Changing a nanobody's loops against a Pseudomonas pyocin immunity protein

The target was a pyocin immunity protein from Pseudomonas, or possibly one domain of it. The site was a set of strands mixing charged and hydrophobic side chains, bordered by loops. The binder was a 125-residue nanobody that reached it with all three CDR loops. All structures and binding changes here were computed, and none was measured.

Target sequence: MTVSIIDYINGLGKRWRVLAENGTLTNQRPVGLYAGAQVLCLFPVTGVALEFDLEDEILQRVHVITQASELRGPSYQGALPGDLDGVCNKAEVRAKLGKAVKEVGPVKLSEPVGMVGGWDGFHYAMKDGEVLFLMVRYTLSDSVESITFEKARALQH

Starting nanobody: QVQLVESGGGSVQAGGSLRLSCVASGDTYYTYAIGWFRQAPGKEREGVAALYGDNGRTYYADSVKGRFTVSLDNAKNTVYLQMNSLKPEDTALYYCAARFDSFFPKNVFSYMEYWGQGTQVTVSA

Here is the predicted structure of the unmutated complex.
């Protein structure tokens, strides 16, 4: 059985049980990572974290680590979807995805983490017309560290 | 860029109540979580209460559960912290903070990107 990152991304908006029944996931239930967690998580392969809503267990986010770091963990070694595969740095990301809808520069975090690179947010259209929001995180040297896939939020005004 | 401005701090006797406000301005789209932290003299800053931007769920430190309530007024882009049954140990500088990064290796209080300047709360015995 071979499950690709695209299969996890296509699972966005579906309940954990549906994904377990259709073979995308095993029957291992998602769990909270700390007391009082408001989300449930699964780690189906190295470098991929799946985030589920606590109450309805809908898959809300697919997190993919593309470069190992102390903050995010070990990297995913498989292919990324479409034009994202092989993209290594901020300039390449922006060339492929166009103008970010949100840009955040490097920031100093509290706790033991210290300085981290920034991130870009993009709206990304899937072939079926669904629009995702991608958060592409960078190292301090602007290499791609991780990517989060989620459904785009409705416009707020 | 996001700006967070706290208000509503002050002095109150034990058992009293205060309501803190945090007005968020700037590029607030896709906020993952916004919350309240506090720092008492000689102590490390600690998370108090948070609200998740996508589903409205709240999360509280054990020391304030049942006494503090975090809420959001979307129309005013303002997050509130209602503090009831205040105790002298609640005396601290209270900060509003926001996080857009949705990656979650630790609890919501472990990672915040933007901070307000703080508002002082003093609870006398």
């Amino acid at each position: 059985m071979t499950v690709s990152i695209i299969d996890y991304i296509n699972g966005l908006g579906k309940r954990w049980r549906v994904l377990a029944e259709n073979g995308t996931l095993t029957n291992q239930r998602p769990v909270g990572l700390y007391a009082g967690a408001q989300v449930l998580c699964l780690f189906p392969v190295t470098g991929v974290a799946l985030e589920f809503d606590l109450e309805d267990e809908i898959l809300q986010r697919v997190h993919v680590i593309t470069q190992a770091s102390e903050l995010r963990g070990p990297s995913y070694q498989g292919a990324l979807p479409g034009d994202l595969d092989g993209v290594c740095n901020k300039a390449e990301v922006r060339a492929k995805l166009g103008k970010a809808v949100k840009e955040v520069g490097p920031v100093k975090l509290s706790e033991p983490v210290g300085m981290v690179g920034g991130w870009d947010g993009f709206h990304y259209a899937m072939k079926d017309g669904e629009v995702l929001f991608l958060m592409v995180r960078y190292t301090l040297s602007d290499s791609v560290e991780s990517i989060t896939f989620e459904k785009a939020r409705a416009l707020q005004h | 860029q996001v700006q967070l401005v706290e208000s509503g701090g002050g002095s109150v006797q034990a058992g009293g109540s205060l309501r803190l406000s945090c007005v968020a301005s700037g590029d607030t789209y896709y906020t993952y979580a916004i919350g309240w932290f506090r720092q008492a003299p000689g102590k490390e800053r600690e998370g108090v209460a948070a609200l998740y931007g996508d589903n409205g769920r709240t999360y509280y430190a054990d020391s304030v559960k049942g006494r503090f309530t975090v809420s959001l007024d979307n129309a005013k882009n303002t997050v509130y912290l209602q503090m009831n049954s205040l105790k002298p140990e609640d005396t601290a500088l209270y900060y509003c903070a926001a996080r857009f990064d949705s990656f979650f290796p630790k609890n919501v209080f472990s990672y915040m990107e933007y901070w307000g300047q703080g508002t002082q709360v003093t609870v006398s015995a």

Numbering runs sequentially along each chain and follows no antibody scheme. Changed residues always belong to the binder, and the partners they touch belong to the target. Each design was built on the baseline, meaning the best design up to that point.

The first design made Ser110→Asp and Tyr111→Phe in CDR3. The serine had grazed the target's Glu111, and the tyrosine had rested on Leu109. Predicted binding surpassed that of the starting nanobody. Asp110 made no steady contact, while Phe111 reached Leu71 as well as Leu109. A ring without a hydroxyl may suit those leucines, though neither change was tested alone. Both were carried forward.

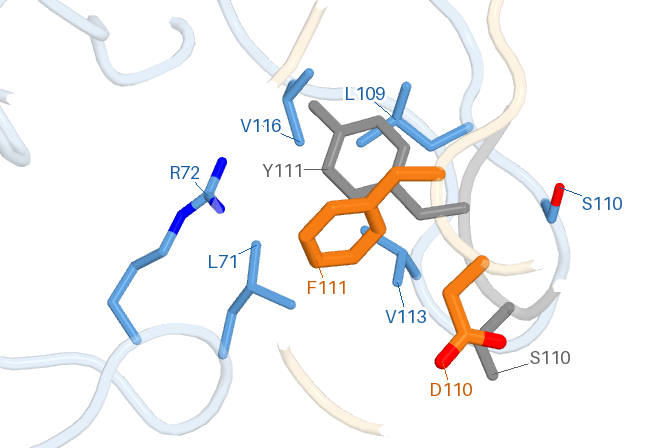
Tyr111→Phe and Ser110→Asp near the target's Leu71 and Leu109, with old side chains gray, new ones orange and target residues blue. Each close-up shows one of several predicted models, with close polar atoms joined by dashes; the description keeps to bonds found in a majority of the models.

Next came Tyr52→Phe and Gly53→Leu in CDR2, with Met112→Tyr in CDR3. Tyr52 had packed against the target's Gln38, Gly53 had brushed Arg153, and Met112 had skimmed the loop from Lys108 to Ser110. The interface was predicted to bind better. Phe52 kept Gln38, Leu53 found no lasting partner, and Tyr112 hydrogen-bonded through its backbone to Ser110. That pairing may have secured CDR3. All three changes joined the baseline.

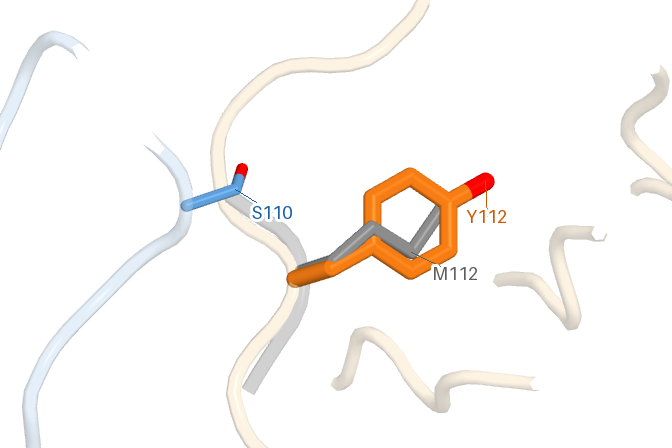
Met112→Tyr beside the target's Ser110.

Asp54→Glu, Phe103→Ile and Phe111→Gly followed. Asp54 had formed a salt bridge with the target's Arg61. Phe103 had lain against His63, Ile65, Arg72 and Arg137, and Phe111 against Leu71, Leu109 and Val113. In the model, this variant engaged the target far less strongly than the baseline did. Glu54 kept the bridge but sat near the like-charged Glu150. Ile103 retained only His63 and Gly111 had no steady partner, so losing two broad rings was the likely cost.

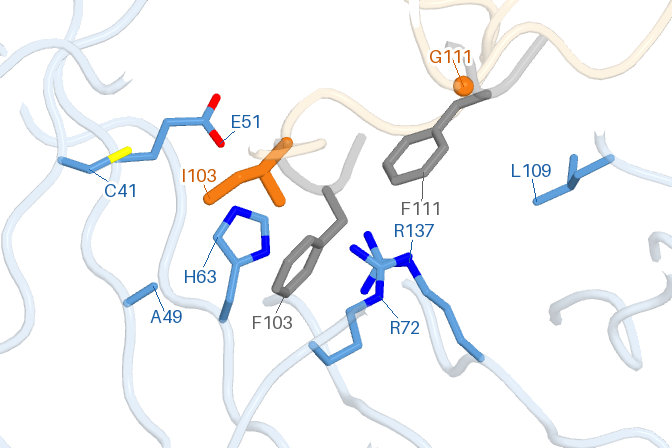
Phe103→Ile and Phe111→Gly with the target's His63, Arg72, Leu109 and Arg137.

Another design paired Tyr29→Glu in CDR1 with Phe111→Gly, again removing the ring from the leucine patch. Tyr29 had hydrogen-bonded to the target's His123, touched Leu155 and bonded through its backbone to Lys102. With these changes, the complex was expected to be less stable. Glu29 kept only Leu155, although the binder's Tyr30 took over the His123 bond. Gly111 hardly reached Leu109, and its missing side chain probably contributed.

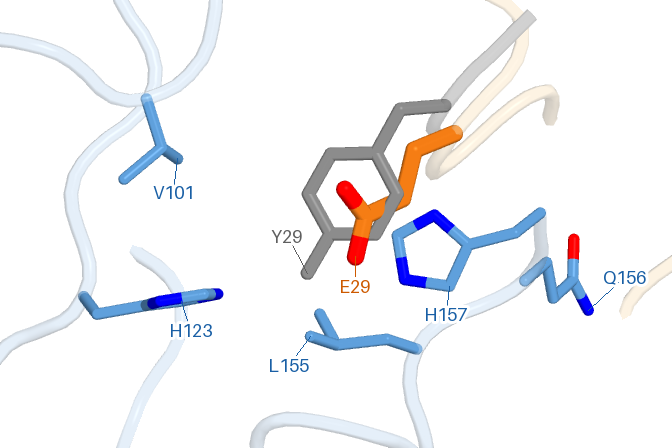
Tyr29→Glu near the target's His123 and Leu155.

Tyr29→Ile was combined with Asp101→Asn and Tyr114→Trp. Besides the Tyr29 contacts, this involved Asp101's salt bridges to the target's Arg72 and Arg137 and Tyr114's faint touch on Val104. The computed call was far worse. The binder shifted, with Ile29 only grazing the target, Asn101 resting on Met135 and Trp114 on Leu109. A neutral amide cannot balance two arginines, which may explain much of the drop.

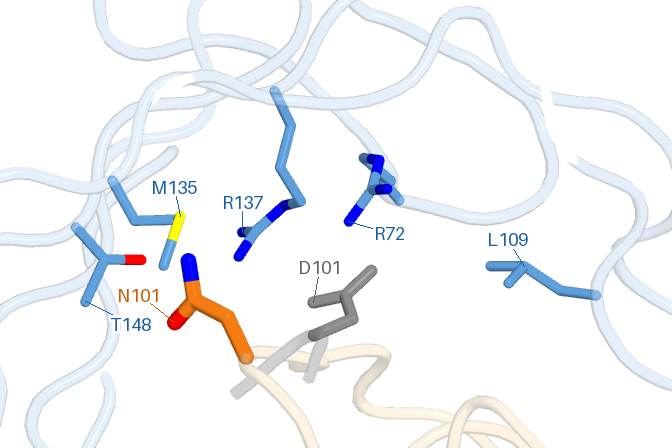
Asp101→Asn with the target's Arg72, Met135 and Arg137.

Phe103→Leu, Phe111→Gly and Tyr112→Met altered both rings described above and the residue paired with the target's Ser110. With them in place, the binder was predicted to underperform the baseline by a wide margin. Leu103 lost Ile65, and Gly111 kept only a backbone bond. Met112 preserved the Ser110 pairing, so reduced hydrophobic packing seemed the likelier cause.

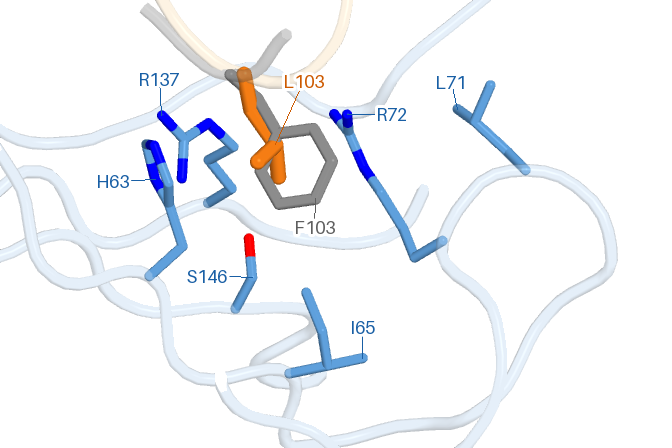
Phe103→Leu among the target's His63, Ile65, Arg72 and Arg137.

The next design made Tyr32→Pro and Arg57→Tyr. Tyr32 had leaned on the target's Arg61, and Arg57 had formed salt bridges with Asp53 and Glu55. Predicted binding trailed far behind the baseline's. The complex could not be modelled reliably, so there were no new contacts to read. Tyrosine lacks the charge those acids complement, and proline could have distorted CDR1.

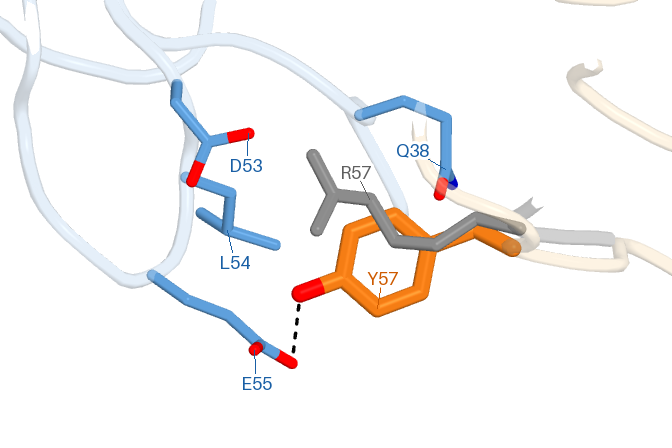
Arg57→Tyr with the target's Asp53 and Glu55.

Ser102→Asn, Val108→Glu and Phe111→Arg all fell in CDR3. Ser102 had touched the target's Arg61 and hydrogen-bonded to Arg137, Val108 had packed on Tyr34 and Gly36, and Phe111 had covered the leucine patch. The modelled interface bound much worse. The binder moved, and Asn102 bonded to Arg72, Glu108 to Tyr34 and Gln38, and Arg111 to Glu51. These polar contacts apparently could not replace the hydrophobic packing and CDR1 bonds that were lost.

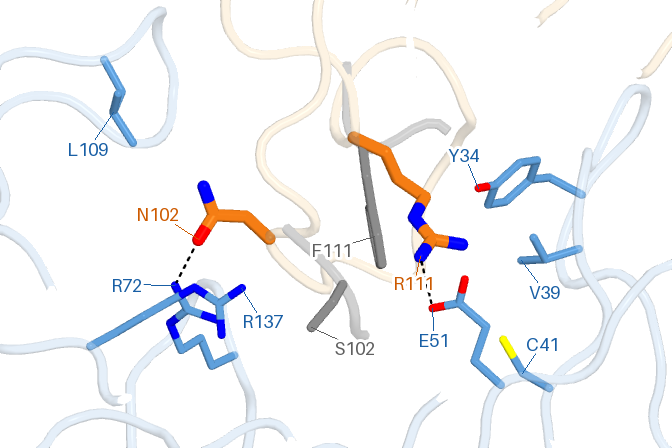
Ser102→Asn and Phe111→Arg near the target's Glu51, Arg72 and Arg137, with the old binder overlaid on the new pose.

Arg57→Asn came with Phe100→Trp and Phe111→Tyr. Arg57 had held the target's two acids, Phe100 had lain against Lys102 and Trp119, and Phe111 had sat on the leucines. This variant was predicted to engage the target much less strongly than the baseline did. Its placement was too uncertain to interpret. Tyr111 had been accommodated in the starting complex, so the missing charge or the bulkier tryptophan seemed more suspect.

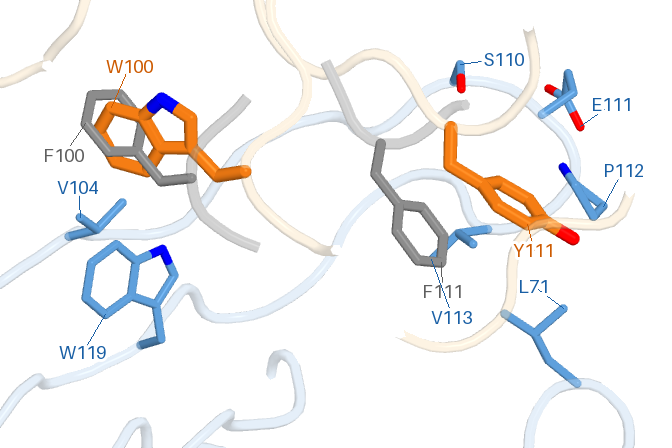
Phe111→Tyr and Phe100→Trp with the target's Leu71, Val113 and Trp119.

In CDR1, Asp27→Gln and Tyr30→Asp were tried together. Asp27 had formed a salt bridge with the target's Lys102. Tyr30 had packed against Phe133 and Arg153 and bonded to the latter's backbone. Given these changes, the complex was expected to be far less stable. Gln27 had no steady partner, and Asp30 took over Lys102 as the binder shifted. Relocating the charge probably did not compensate for losing the ring.

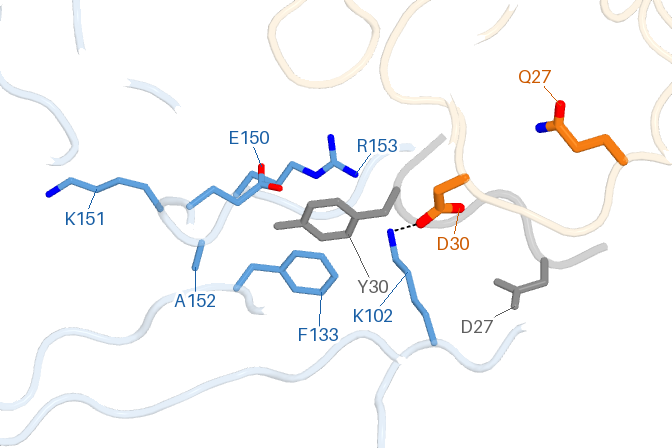
Tyr30→Asp and Asp27→Gln with the target's Lys102, Phe133 and Arg153.

Phe52→Tyr, Phe103→Leu and Tyr112→Met involved the contacts with the target's Gln38, the His63 patch and Ser110, respectively. The prediction came out far worse. All three new residues kept their predecessors' partners, although elsewhere the binder's Tyr29 lost its His123 bond, Phe104 left His63 and Pro105 left Tyr34. Leucine may have filled the space less well, but the contacts did not explain so large a drop.

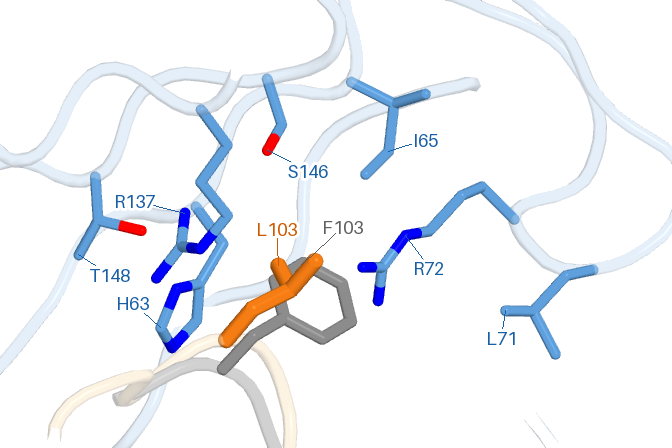
Phe103→Leu beside the target's His63, Ile65 and Arg137.

Tyr30→Phe removed the hydroxyl from the ring lying against the target's Phe133 and Arg153, while Pro105→Ser replaced a residue resting on Tyr34. With both in place, the binder was predicted to underperform the baseline. Phe30 kept the packing, but now bonded to Arg153 through its own backbone, and Ser105 scarcely touched Tyr34. The missing hydroxyl or a looser CDR3 could have been responsible.

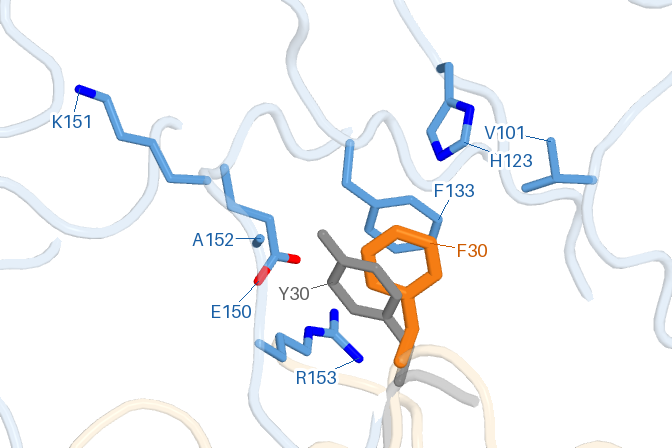
Tyr30→Phe near the target's His123, Phe133 and Arg153.

Then came Tyr59→Lys and Asp110→Leu. Tyr59 had packed on the target's Gly36, and Asp110 had skimmed the loop from Ser110 to Pro112. Computed binding fell short of the baseline's. Lys59 formed salt bridges with Asp53 and Glu55, and Leu110 met Pro112 and Val113. However, the binder shifted and CDR1 lost hydrogen bonds to Lys102 and His123, which may have outweighed those gains.

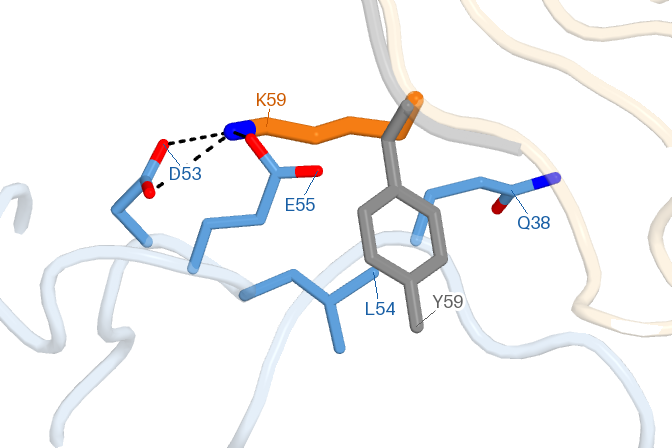
Tyr59→Lys near the target's Asp53 and Glu55, with the old binder overlaid on the new pose.

Thr58→Tyr, Tyr112→His and Glu113→Ile were made together. Thr58 had brushed the target's Gln38, Tyr112 had paired with Ser110, and Glu113 had rested on Val107 and Leu109. The interface was predicted to bind much worse. Tyr58 stayed marginal and Ile113 added Trp119, but His112 lost its hold, as did the backbones of the binder's Phe109 and Phe111. CDR3 seemed to have slipped off the Ser110 loop.

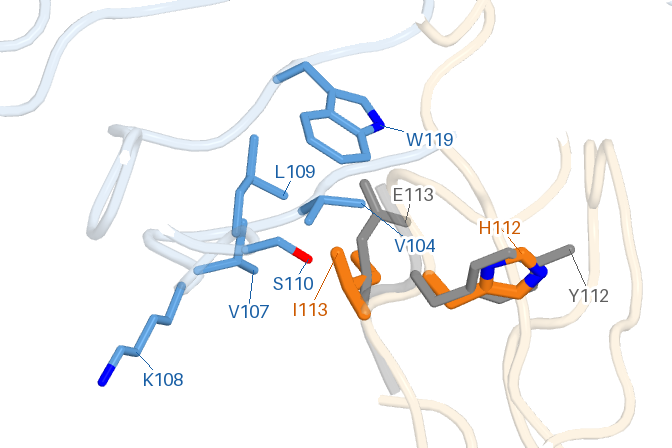
Glu113→Ile and Tyr112→His with the target's Val107, Leu109, Ser110 and Trp119.

Asp101→Glu, Phe103→Tyr and Phe104→Met altered the middle of CDR3. Asp101 had bridged the target's Arg72 and Arg137, and Phe103 had covered the His63 patch. Phe104 had nestled among Leu33, Cys41, Phe43, Ala49 and His63. In the model, the variant engaged the target far less strongly than the baseline did. Glu101 kept both bridges and Met104 most of its neighbours, but Tyr103 lost Ile65 and Arg137. These conservative changes perhaps disturbed a close fit.

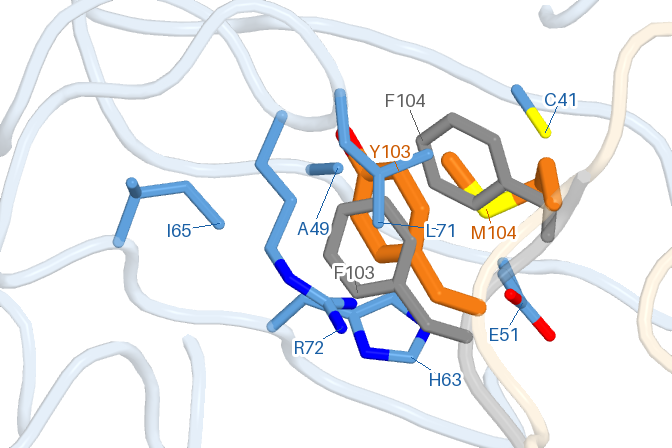
Phe104→Met and Phe103→Tyr with the target's Cys41, Ala49, His63 and Ile65.

Another design combined Tyr29→Leu, Asp54→Glu and Glu113→Ala. Tyr29 had contacted the target's Lys102, His123 and Leu155, Asp54 had bridged to Arg61, and Glu113 had lain on Val107 and Leu109. The resulting complex was expected to be more stable. Leu29 kept the Lys102 backbone bond and met Gln156, the binder's Tyr30 picked up His123, and Ala113 made only light contact. The longer Glu54 reached both Arg61 and Arg153, despite Glu150 nearby. That extra bridge may have helped, though it was absent when Glu54 accompanied the earlier ring losses. All three changes were kept.

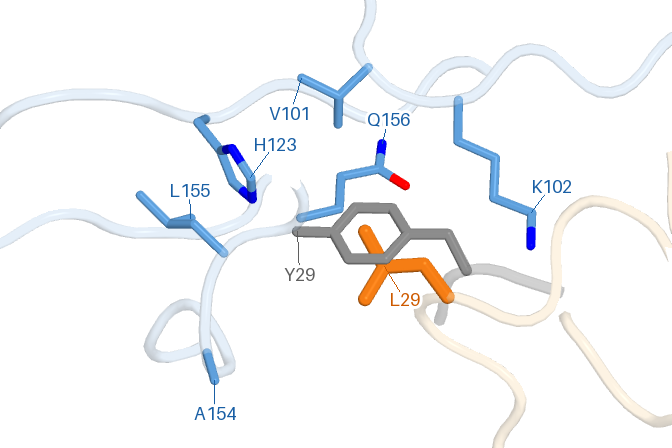
Tyr29→Leu with the target's Lys102, His123 and Gln156.

On that baseline came Ser102→Thr, Phe104→Ser and Phe109→Tyr. Ser102 had touched the target's Met135 and bonded to Arg137, Phe104 had filled the pocket around Cys41 and Phe43, and Phe109's backbone had bonded to Ser110. The computed call was far worse. The binder shifted, leaving Thr102 and Ser104 with glancing contacts and Tyr109 on Tyr34. Serine was probably too small and polar for that pocket.

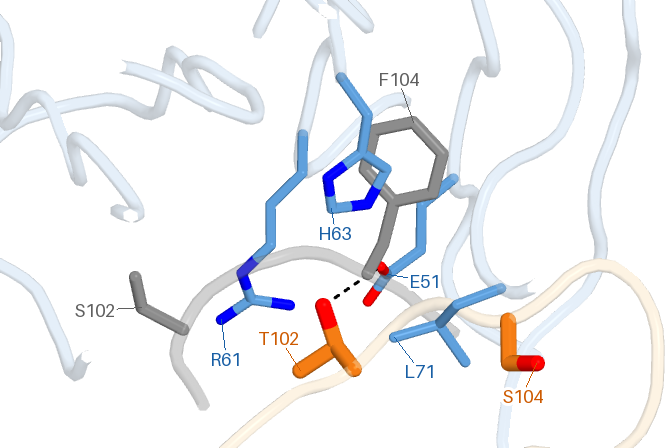
Phe104→Ser and Ser102→Thr near the target's Glu51, His63 and Leu71, with the old binder overlaid on the new pose.

The best design overall carried Tyr29→Leu, Tyr52→Phe, Gly53→Leu, Asp54→Glu, Ser110→Asp, Tyr111→Phe, Met112→Tyr and Glu113→Ala. It was predicted to bind far better than the starting nanobody, with a confidently modelled interface.

Final nanobody: QVQLVESGGGSVQAGGSLRLSCVASGDTLYTYAIGWFRQAPGKEREGVAALFLENGRTYYADSVKGRFTVSLDNAKNTVYLQMNSLKPEDTALYYCAARFDSFFPKNVFDFYAYWGQGTQVTVSA

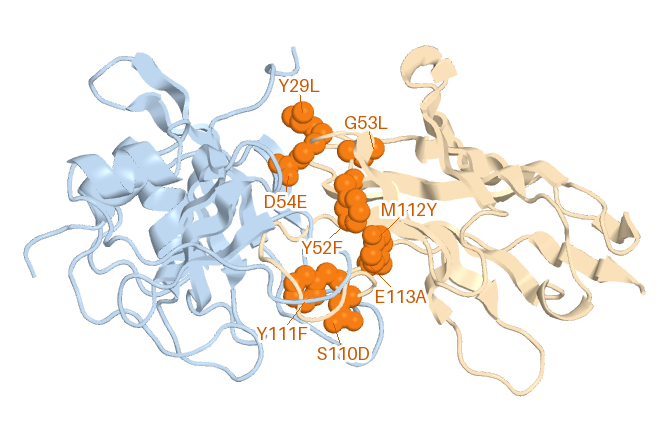
The whole final complex, with the target pale blue, the binder pale orange and side chains that differ from the start as orange spheres.

Since changes always came in groups, each position's role remained an inference. The predictions favored three phenylalanines in the binder's CDR3: Phe103 against the target's His63 and Ile65, Phe104 in the Cys41 and Phe43 pocket, and Phe111 on Leu71, Leu109 and Val113. They also favored backbone pairing with the target's Ser110, present with Tyr112, and the binder's Tyr30 against Phe133 and Arg153.

Around that packing, the models preferred complementary charges: binder acids at 27 for the target's Lys102, at 54 for Arg61 and Arg153, and at 101 for Arg72 and Arg137, plus Arg57 for Asp53 and Glu55. Binder positions 29 and 113 had room for smaller hydrophobic residues. The predictions argued against shrinking the key rings or making them polar, neutralizing those charges, and adding contacts at the expense of CDR1's hold on the target.